A nanobody against a Caldanaerobius ArsR-family regulator

The starting nanobody sat against a helical stretch of its target, an ArsR-family transcriptional regulator from Caldanaerobius. Structures and binding effects alike were predicted from modelled interfaces, not measured.

Target sequence: MPDIQELKVKLFKGFSDYTRLSIVEALKKREKTVSELVEEIGSTQANISGHLRCLKEWGILGSRQEGRNIYYFIQDKKILDILKTADAVIANFIESLYKNSKVQPSL

Starting nanobody: QVQLQESGGGLVQAGGSLRLSCAASGSLGKNSPMGWYRQAPGKQRELVAVIVDTIAVYADSVKGRFTISRDNAKNTVYLQMDSLRPEDTAVYYCNAKLDLFAEEQYWGQGTQVTVSS

Structure prediction before any mutation:
């Protein structure tokens, strides 16, 4: 039986890839097909499909079939809150870089 | 090399609004920080706002009143200044870096903003 820490590790591993984060960002507003994600992100269909499988297996994304199309979506809106919190942490880091910067009065 | 040109400054009454623009020439991308500093008479130049990709950071004195935004197609950054106060009177300078950790900074020549009571 996986413990809670193992489940957290799986969740964070789902985000720990540039392409997987790009996929989640692309799905913020609506569900999309593999073809739409390939076009928007600019990677190969094989690569996108592989990442979608990982994201679905790890519970970050869901999918549904409508006719010949499979649509992917963010399984839980709290995934978006995690990303928003990460952005806030990054914003604090950027702010600290600028507070430590030395800007001379005339350049 | 990057060249920056500010526009949109002027004289405005307290409580009014202005929008500053900064057009960049040269190779900047969404991960190239762009932003605004200001310098009032007798004071040091201070950060007002900076945007990197979709992340905006503001000085405490302007939070809630100023909004920074970017149009990547036009290679232009904007500063919407609302609820202006006499204390916002300064020369406003556009600033850019090639990336977040670059040491070299690019500066515009500045645009005067004057807020009268």
């Amino acid at each position: 039986m996986p413990d809670i820490q193992e489940l957290k590790v799986k969740l964070f591993k789902g985000f720990s890839d540039y392409t997987r984060l790009s996929i989640v960002e692309a799905l913020k507003k609506r569900e999309k097909t593999v073809s739409e994600l390939v076009e928007e992100i600019g990677s190969t269909q094989a690569n996108i499909s592989g990442h979608l499988r990982c994201l679905k297996e790890w519970g970050i994304l869901g999918s549904r079939q409508e006719g010949r199309n499979i649509y992917y979506f963010i399984q839980d809106k709290k995934i978006l809150d995690i990303l928003k919190t990460a952005d806030a942490v990054i914003a604090n880091f950027i702010e600290s870089l600028y507070k430590n910067s030395k800007v001379q009065p005339s350049l | 090399q990057v060249q920056l040109q500010e526009s949109g400054g002027g004289l405005v009454q307290a409580g009014g609004s202005l929008r500053l623009s900064c057009a960049a020439s040269g190779s900047l991308g969404k991960n190239s920080p762009m932003g605004w500093y200001r310098q009032a008479p007798g004071k040091q130049r201070e950060l007002v706002a900076v945007i990197v990709d979709t992340i905006a950071v503001y000085a405490d004195s302007v939070k809630g009143r100023f909004t920074i935004s970017r149009d990547n197609a036009k290679n232009t950054v904007y500063l919407q200044m609302d609820s202006l106060r006499p204390e916002d009177t300064a020369v406003y300078y556009c600033n850019a870096k090639l990336d977040l950790f670059a040491e070299e900074q690019y500066w515009g020549q500045g645009t005067q903003v004057t807020v009268s009571s």

Numbering is sequential along each chain, rather than by an antibody scheme. The binder's CDR2 loop lay over target I90, A91, I94, E95 and Y98, while CDR3 met target F93, I94 and L97. Its framework covered target Y98 and V103 and placed the acidic D60 near target E95. Throughout, substitutions are in the binder, and the residues they contact are the target's.

Round 1 tried P33L/F101V/Q105S on the starting design. P33 in CDR1 grazed Y98, F101 in CDR3 rested on F93, and Q105 had no steady partner. The variant was predicted to bind far less strongly, and no reliable pose emerged. Losing the aromatic contact with F93 was one possible cause.

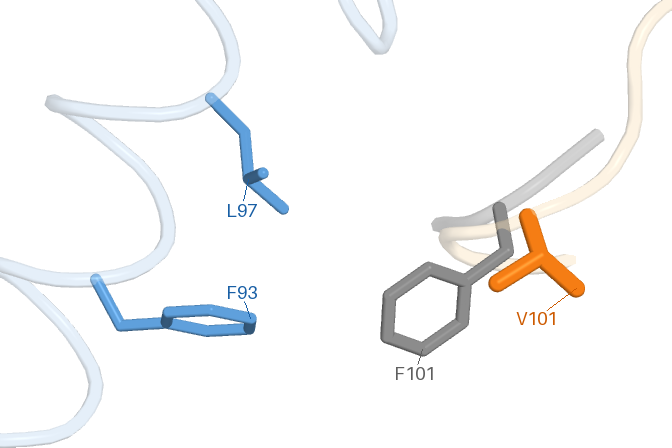
Binder F101V beside target F93 and L97, with the old side chain gray, the new one orange and target residues blue. Throughout, dashed lines are the polar contacts of just the one model drawn; the text goes by what most predictions agree on, which may be fewer bonds.

Round 2 tried V57E/L100F/F101L. V57 in CDR2 lay against A91, I94 and E95, L100 against I94 and L97, and F101 against F93. Predicted binding weakened sharply, again without a dependable pose. Glutamate beside target E95 may have been repelled, and the phenylalanine at 101 was again missing.

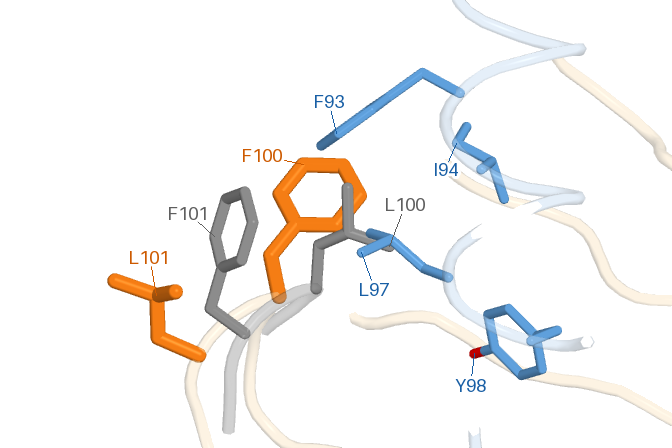
L100F/F101L laid onto the earlier pose, with target F93, I94, L97 and Y98.

Round 3 tried V52F/V57T/Q105H. V52 in CDR2 touched I94, V57 spanned A91, I94 and E95, and Q105 was free. Interaction with the target was predicted to be about unchanged, so the starting design stayed. F52 still met I94, T57 kept only E95, and H105 reached Y98. Gains and losses may have cancelled.

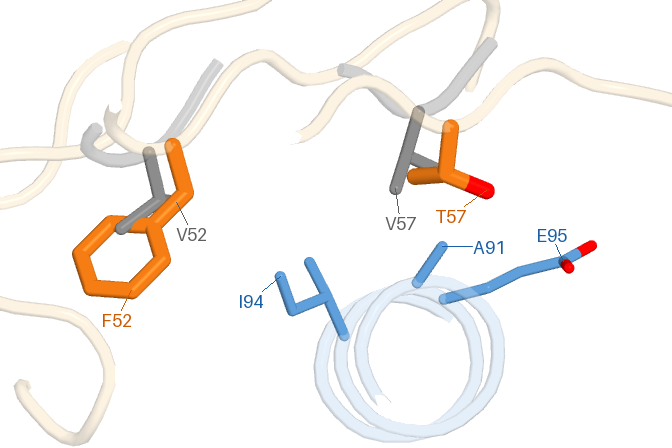
V57T/V52F with target A91, I94 and E95.

Round 4 tried Y58T/K97R/L100V. Y58 in CDR2 had no steady contact, while in CDR3, K97 brushed Y98 and L100 lay on I94 and L97. In simulations, the variant was predicted to bind more favorably and became the running best. R97 settled against Y98 and hydrogen-bonded to S101, V100 made a backbone hydrogen bond to Y98, and T58 grazed E95. Binder P33 also closed onto Y98. This firmer hold around the tyrosine plausibly outweighed contacts lost by binder L47, V52 and I55.

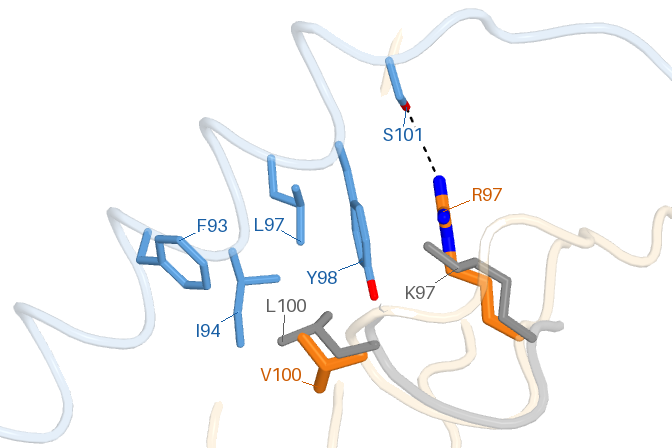
L100V/K97R with target F93, I94, L97, Y98 and S101.

Round 5 tried G29S/D53Y/I55V. G29 in CDR1 and D53 in CDR2 had no steady partners, and I55 lay on I90 and A91. The variant was expected to bind more strongly and was carried forward. V55 added D87 to those contacts, Y53 brushed E25, and S29 stayed free. Binder T54 gained a hydrogen bond to D87, and V100 met I94. A smaller side chain and one less negative charge may have let CDR2 settle against this acidic patch.

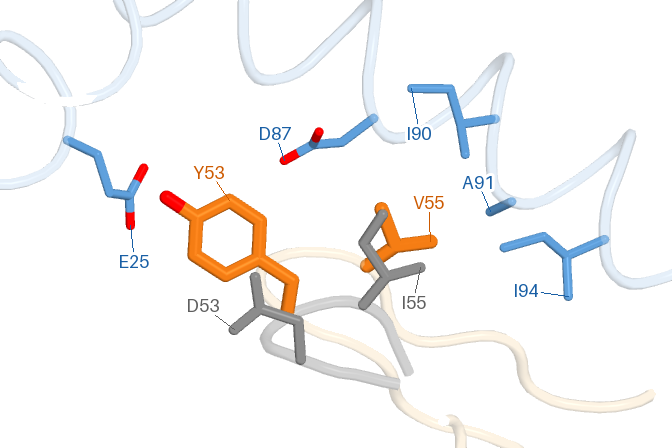
I55V/D53Y with target E25, D87, I90, A91 and I94.

Round 6 tried Y53D/V55I/A56V, all in CDR2. Y53 grazed E25, V55 covered D87, I90 and A91, and A56 brushed A91. Modelled binding weakened, and the running best stood. I55 additionally reached I94, V56 still brushed A91, and D53 lost contact. Extra packing was apparently not enough, perhaps because aspartate suited the acidic surroundings poorly.

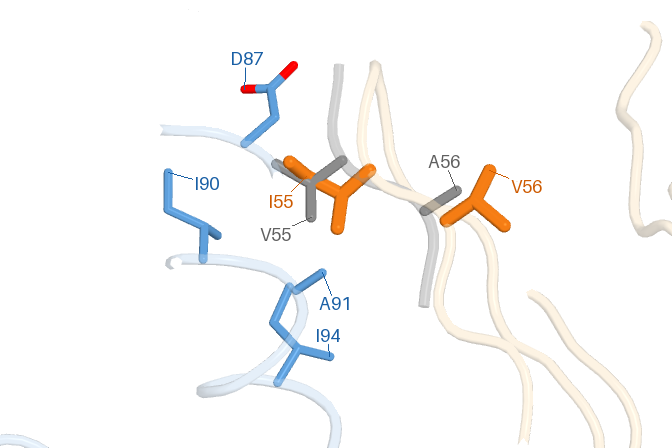
V55I/A56V with target D87, I90, A91 and I94.

Round 7 tried V52T/V57S/A59K. In CDR2, V52 grazed I94, V57 lay across A91, I94 and E95, and A59 grazed E95. Interaction was predicted to be strongly disfavored. S57 kept A91 and hydrogen-bonded to E95 but left I94, while T52 and K59 stayed marginal. The hydrogen bond may have been poor compensation for making the cover over I94 more polar.

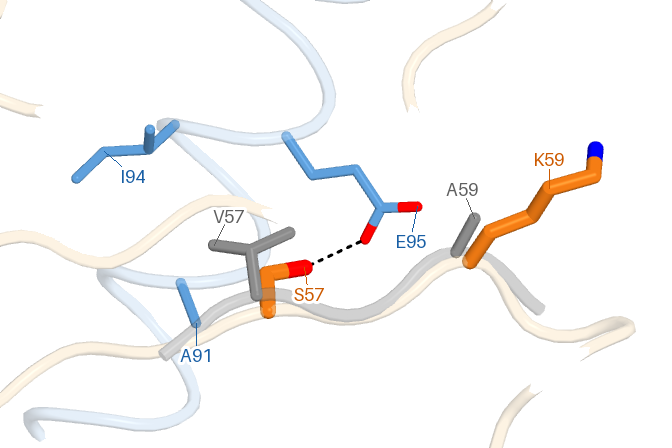
V57S/A59K with target A91, I94 and E95.

Round 8 tried A56V/L98R/E103K. A56 brushed A91, and L98 and E103 in CDR3 had no steady partners. In simulations of the complex, the variant was computed to bind more favorably and became the running best. V56 still brushed A91, R98 stayed free, and K103 only grazed Q104. Binder D60 no longer sat near target E95, but that had also happened in round 6. Added positive charge may have helped, though the contacts explained little.

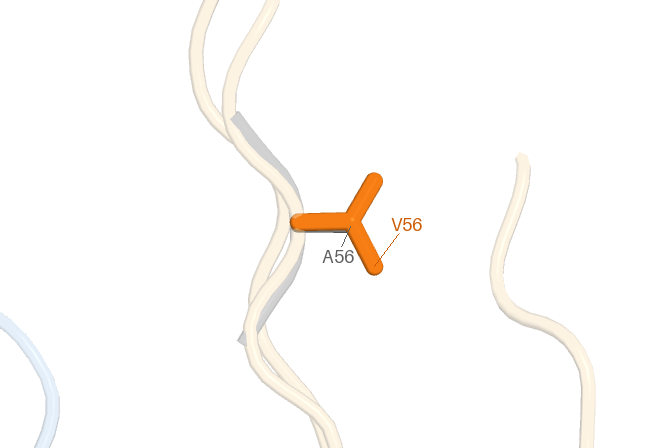
A56V, with no target residue close enough to be drawn.

Round 9 tried P33L/T54Q/D99A. P33 rested on Y98, T54 hydrogen-bonded to D87, and D99 in CDR3 grazed Y98. The variant was expected to bind far less strongly and had no reliable pose. Leucine may have disturbed the compact fit of proline against Y98, and glutamine may have been too long for the bond to D87.

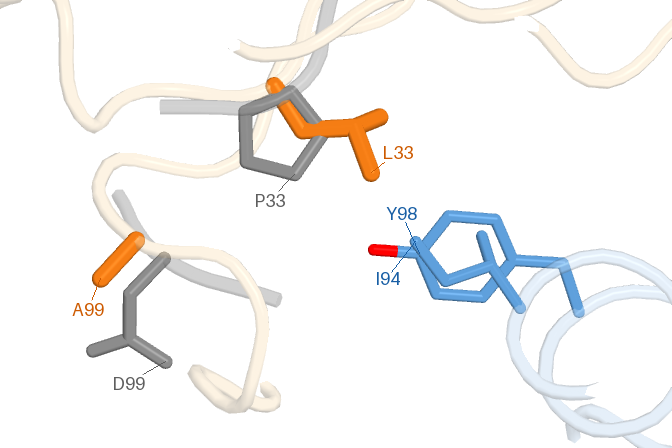
P33L/D99A laid onto the earlier pose, with target I94 and Y98.

Round 10 tried Y53D/V55I/V100L. Y53 grazed E25, V55 covered D87, I90 and A91, and V100 touched I94 and bonded to Y98 through the backbone. Predicted binding weakened greatly. L100 kept both contacts and I55 added I94, but D53 touched nothing steadily, binder T54 lost its bond to D87, and binder D60 returned beside E95. Together with round 6, this suggested that the Y53D/V55I pair was unfavorable.

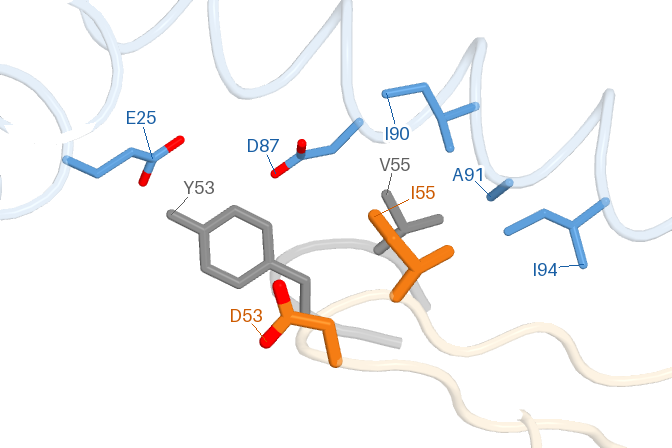
V55I/Y53D with target E25, D87, I90, A91 and I94.

Round 11 tried T54R/V55D/D99V. T54 bonded to D87, V55 lay on D87, I90 and A91, and D99 brushed Y98. Interaction was predicted to be heavily disfavored. The binder took a different pose, with none of the new residues in steady contact. Aspartate at 55 was likely a poor match for nonpolar residues bordered by an acid.

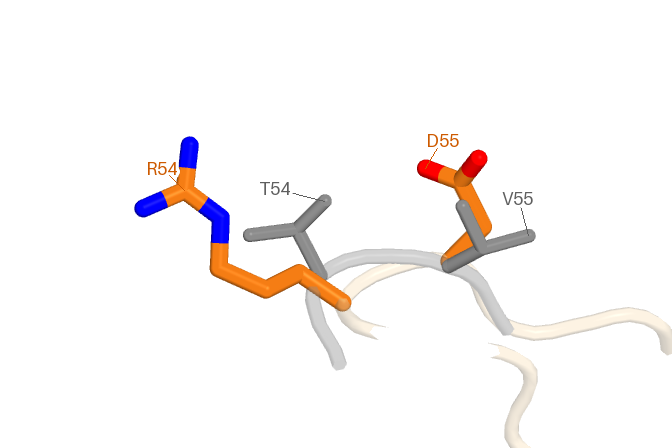
V55D/T54R with the old binder laid onto the new pose, and no target residue close enough to be drawn.

Round 12 tried R97E/V100S/K103T, all in CDR3. R97 lay against Y98, V100 held I94 and Y98, and K103 grazed Q104. In simulations, the variant was predicted to bind far less favorably than the running best. E97 gained a hydrogen bond to Y98 and a salt bridge with K102, but S100 and T103 lost contact, and binder P33 left Y98. The new polar bonds apparently could not replace the lost packing.

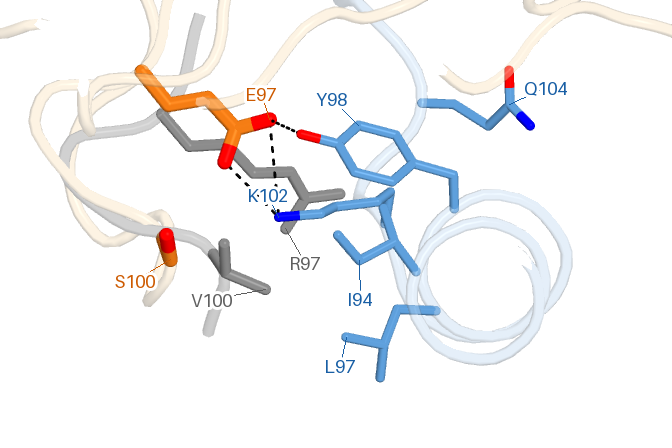
R97E/V100S with target I94, L97, Y98, K102 and Q104.

Round 13 tried R97M/V100M/K103S, at the same positions facing Y98, I94 and Q104. The variant was expected to bind much less strongly. The pose shifted: M97 moved to V103, M100 kept I94 but lost the backbone bond, and S103 was free. Binder P33 left Y98, and F101 left F93. Nonpolar character alone seemed insufficient to keep CDR3 in place.

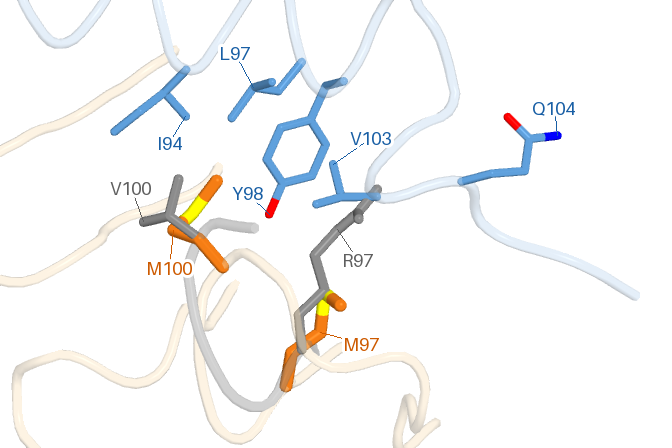
V100M/R97M with target I94, L97, Y98, V103 and Q104.

Round 14 tried V52Y/T58I/R97Y. V52 and T58 lightly touched I94 and E95, respectively, and R97 rested on Y98. Modelled binding weakened sharply, with no dependable pose. The arginine was lost again, and the two new rings may have crowded the interface.

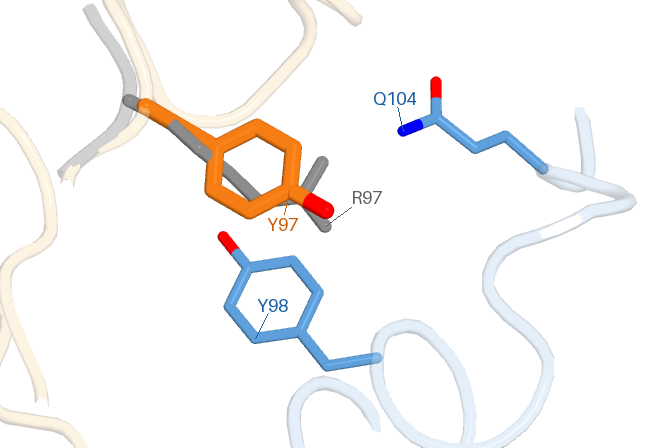
R97Y laid onto the earlier pose, with target Y98 and Q104.

Round 15 tried N31P/V55L/A102G. N31 in CDR1 grazed Y18, V55 covered D87, I90 and A91, and A102 in CDR3 grazed Q104. Interaction was predicted to be strongly disfavored. L55 lost A91, P31 and G102 made no steady contact, and binder T54 lost its bond to D87. Leucine may have displaced CDR2, and new framework contacts with Y98 and K99 did not appear to compensate.

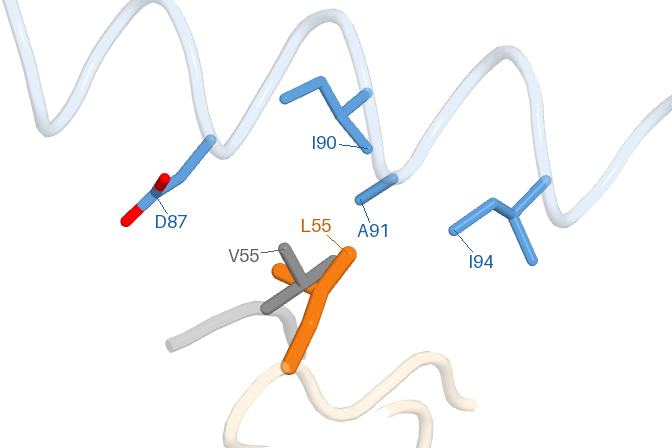
V55L with target D87, I90, A91 and I94.

Round 16 tried R97T/F101V/K103R. R97 lay on Y98, F101 on F93 and L97, and K103 brushed Q104. In simulations, the variant was computed to bind far less favorably and found no reliable pose. Shortening two large contacting side chains at once probably left CDR3 with too little grip.

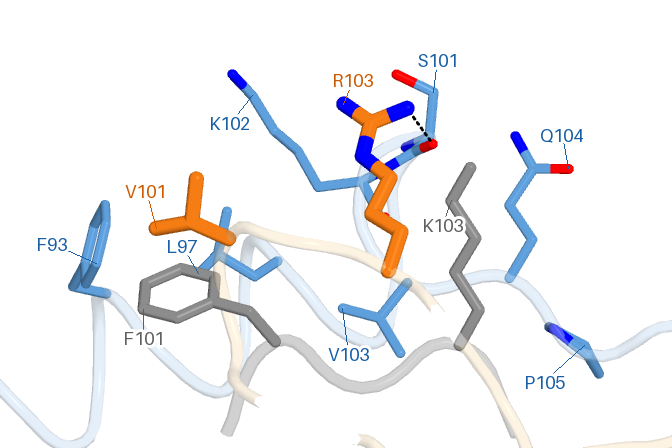
F101V/K103R with target F93, L97 and S101 through P105.

Round 17 tried P33S/V50E/Y53W. P33 and the CDR2 residue V50 both rested on Y98, and Y53 grazed E25. The variant was predicted to bind far less strongly. E50 kept touching Y98 and added a hydrogen bond, and W53 reached S22, but S33 only brushed Y98. Making the tyrosine's surroundings more polar may have cost more than these contacts returned.

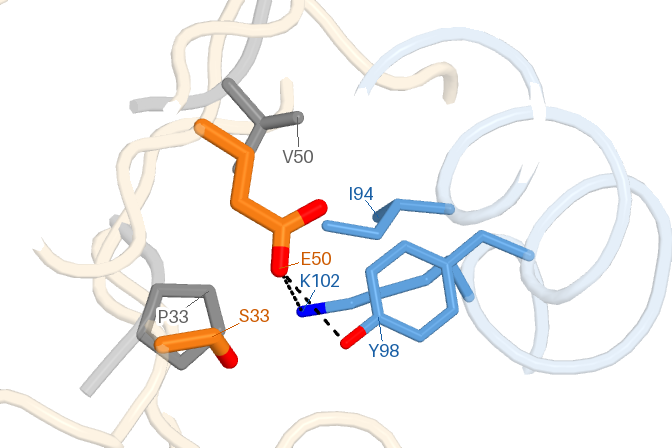
V50E/P33S with target I94, Y98 and K102.

The best design overall came from round 8 and carried the substitutions of rounds 4, 5 and 8. It was predicted to bind far better than the start, with moderate confidence in its modelled interface.

Final nanobody: QVQLQESGGGLVQAGGSLRLSCAASGSLSKNSPMGWYRQAPGKQRELVAVIVYTVVVTADSVKGRFTISRDNAKNTVYLQMDSLRPEDTAVYYCNARRDVFAKEQYWGQGTQVTVSS

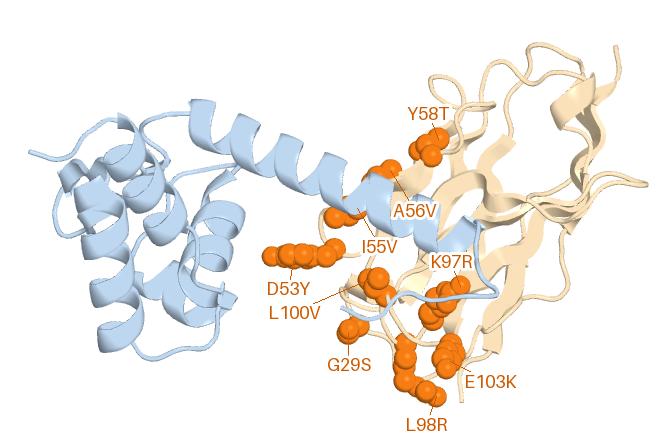
The final complex, with the target pale blue, the binder pale orange and side chains that differ from the start as orange spheres.

Because substitutions always came in groups, each position's preference remains an inference. The predictions favor a binder that surrounds target Y98 with proline at 33, valine at 50, arginine at 97 and a backbone hydrogen bond from position 100. They favor compact valines at binder 55, 57 and 100 over the helix face bearing target I90, A91 and I94, and phenylalanine at 101 against target F93 and L97. At the acidic edge, they favor threonine at 54 bonding to target D87, with tyrosine rather than aspartate at 53.

The predictions argue against acidic side chains at binder 53, 55 and 57, lengthening the valines at 55 and 100, and replacing P33, R97 or F101. They also discourage giving up close packing around target I94 and Y98 for an extra hydrogen bond or salt bridge.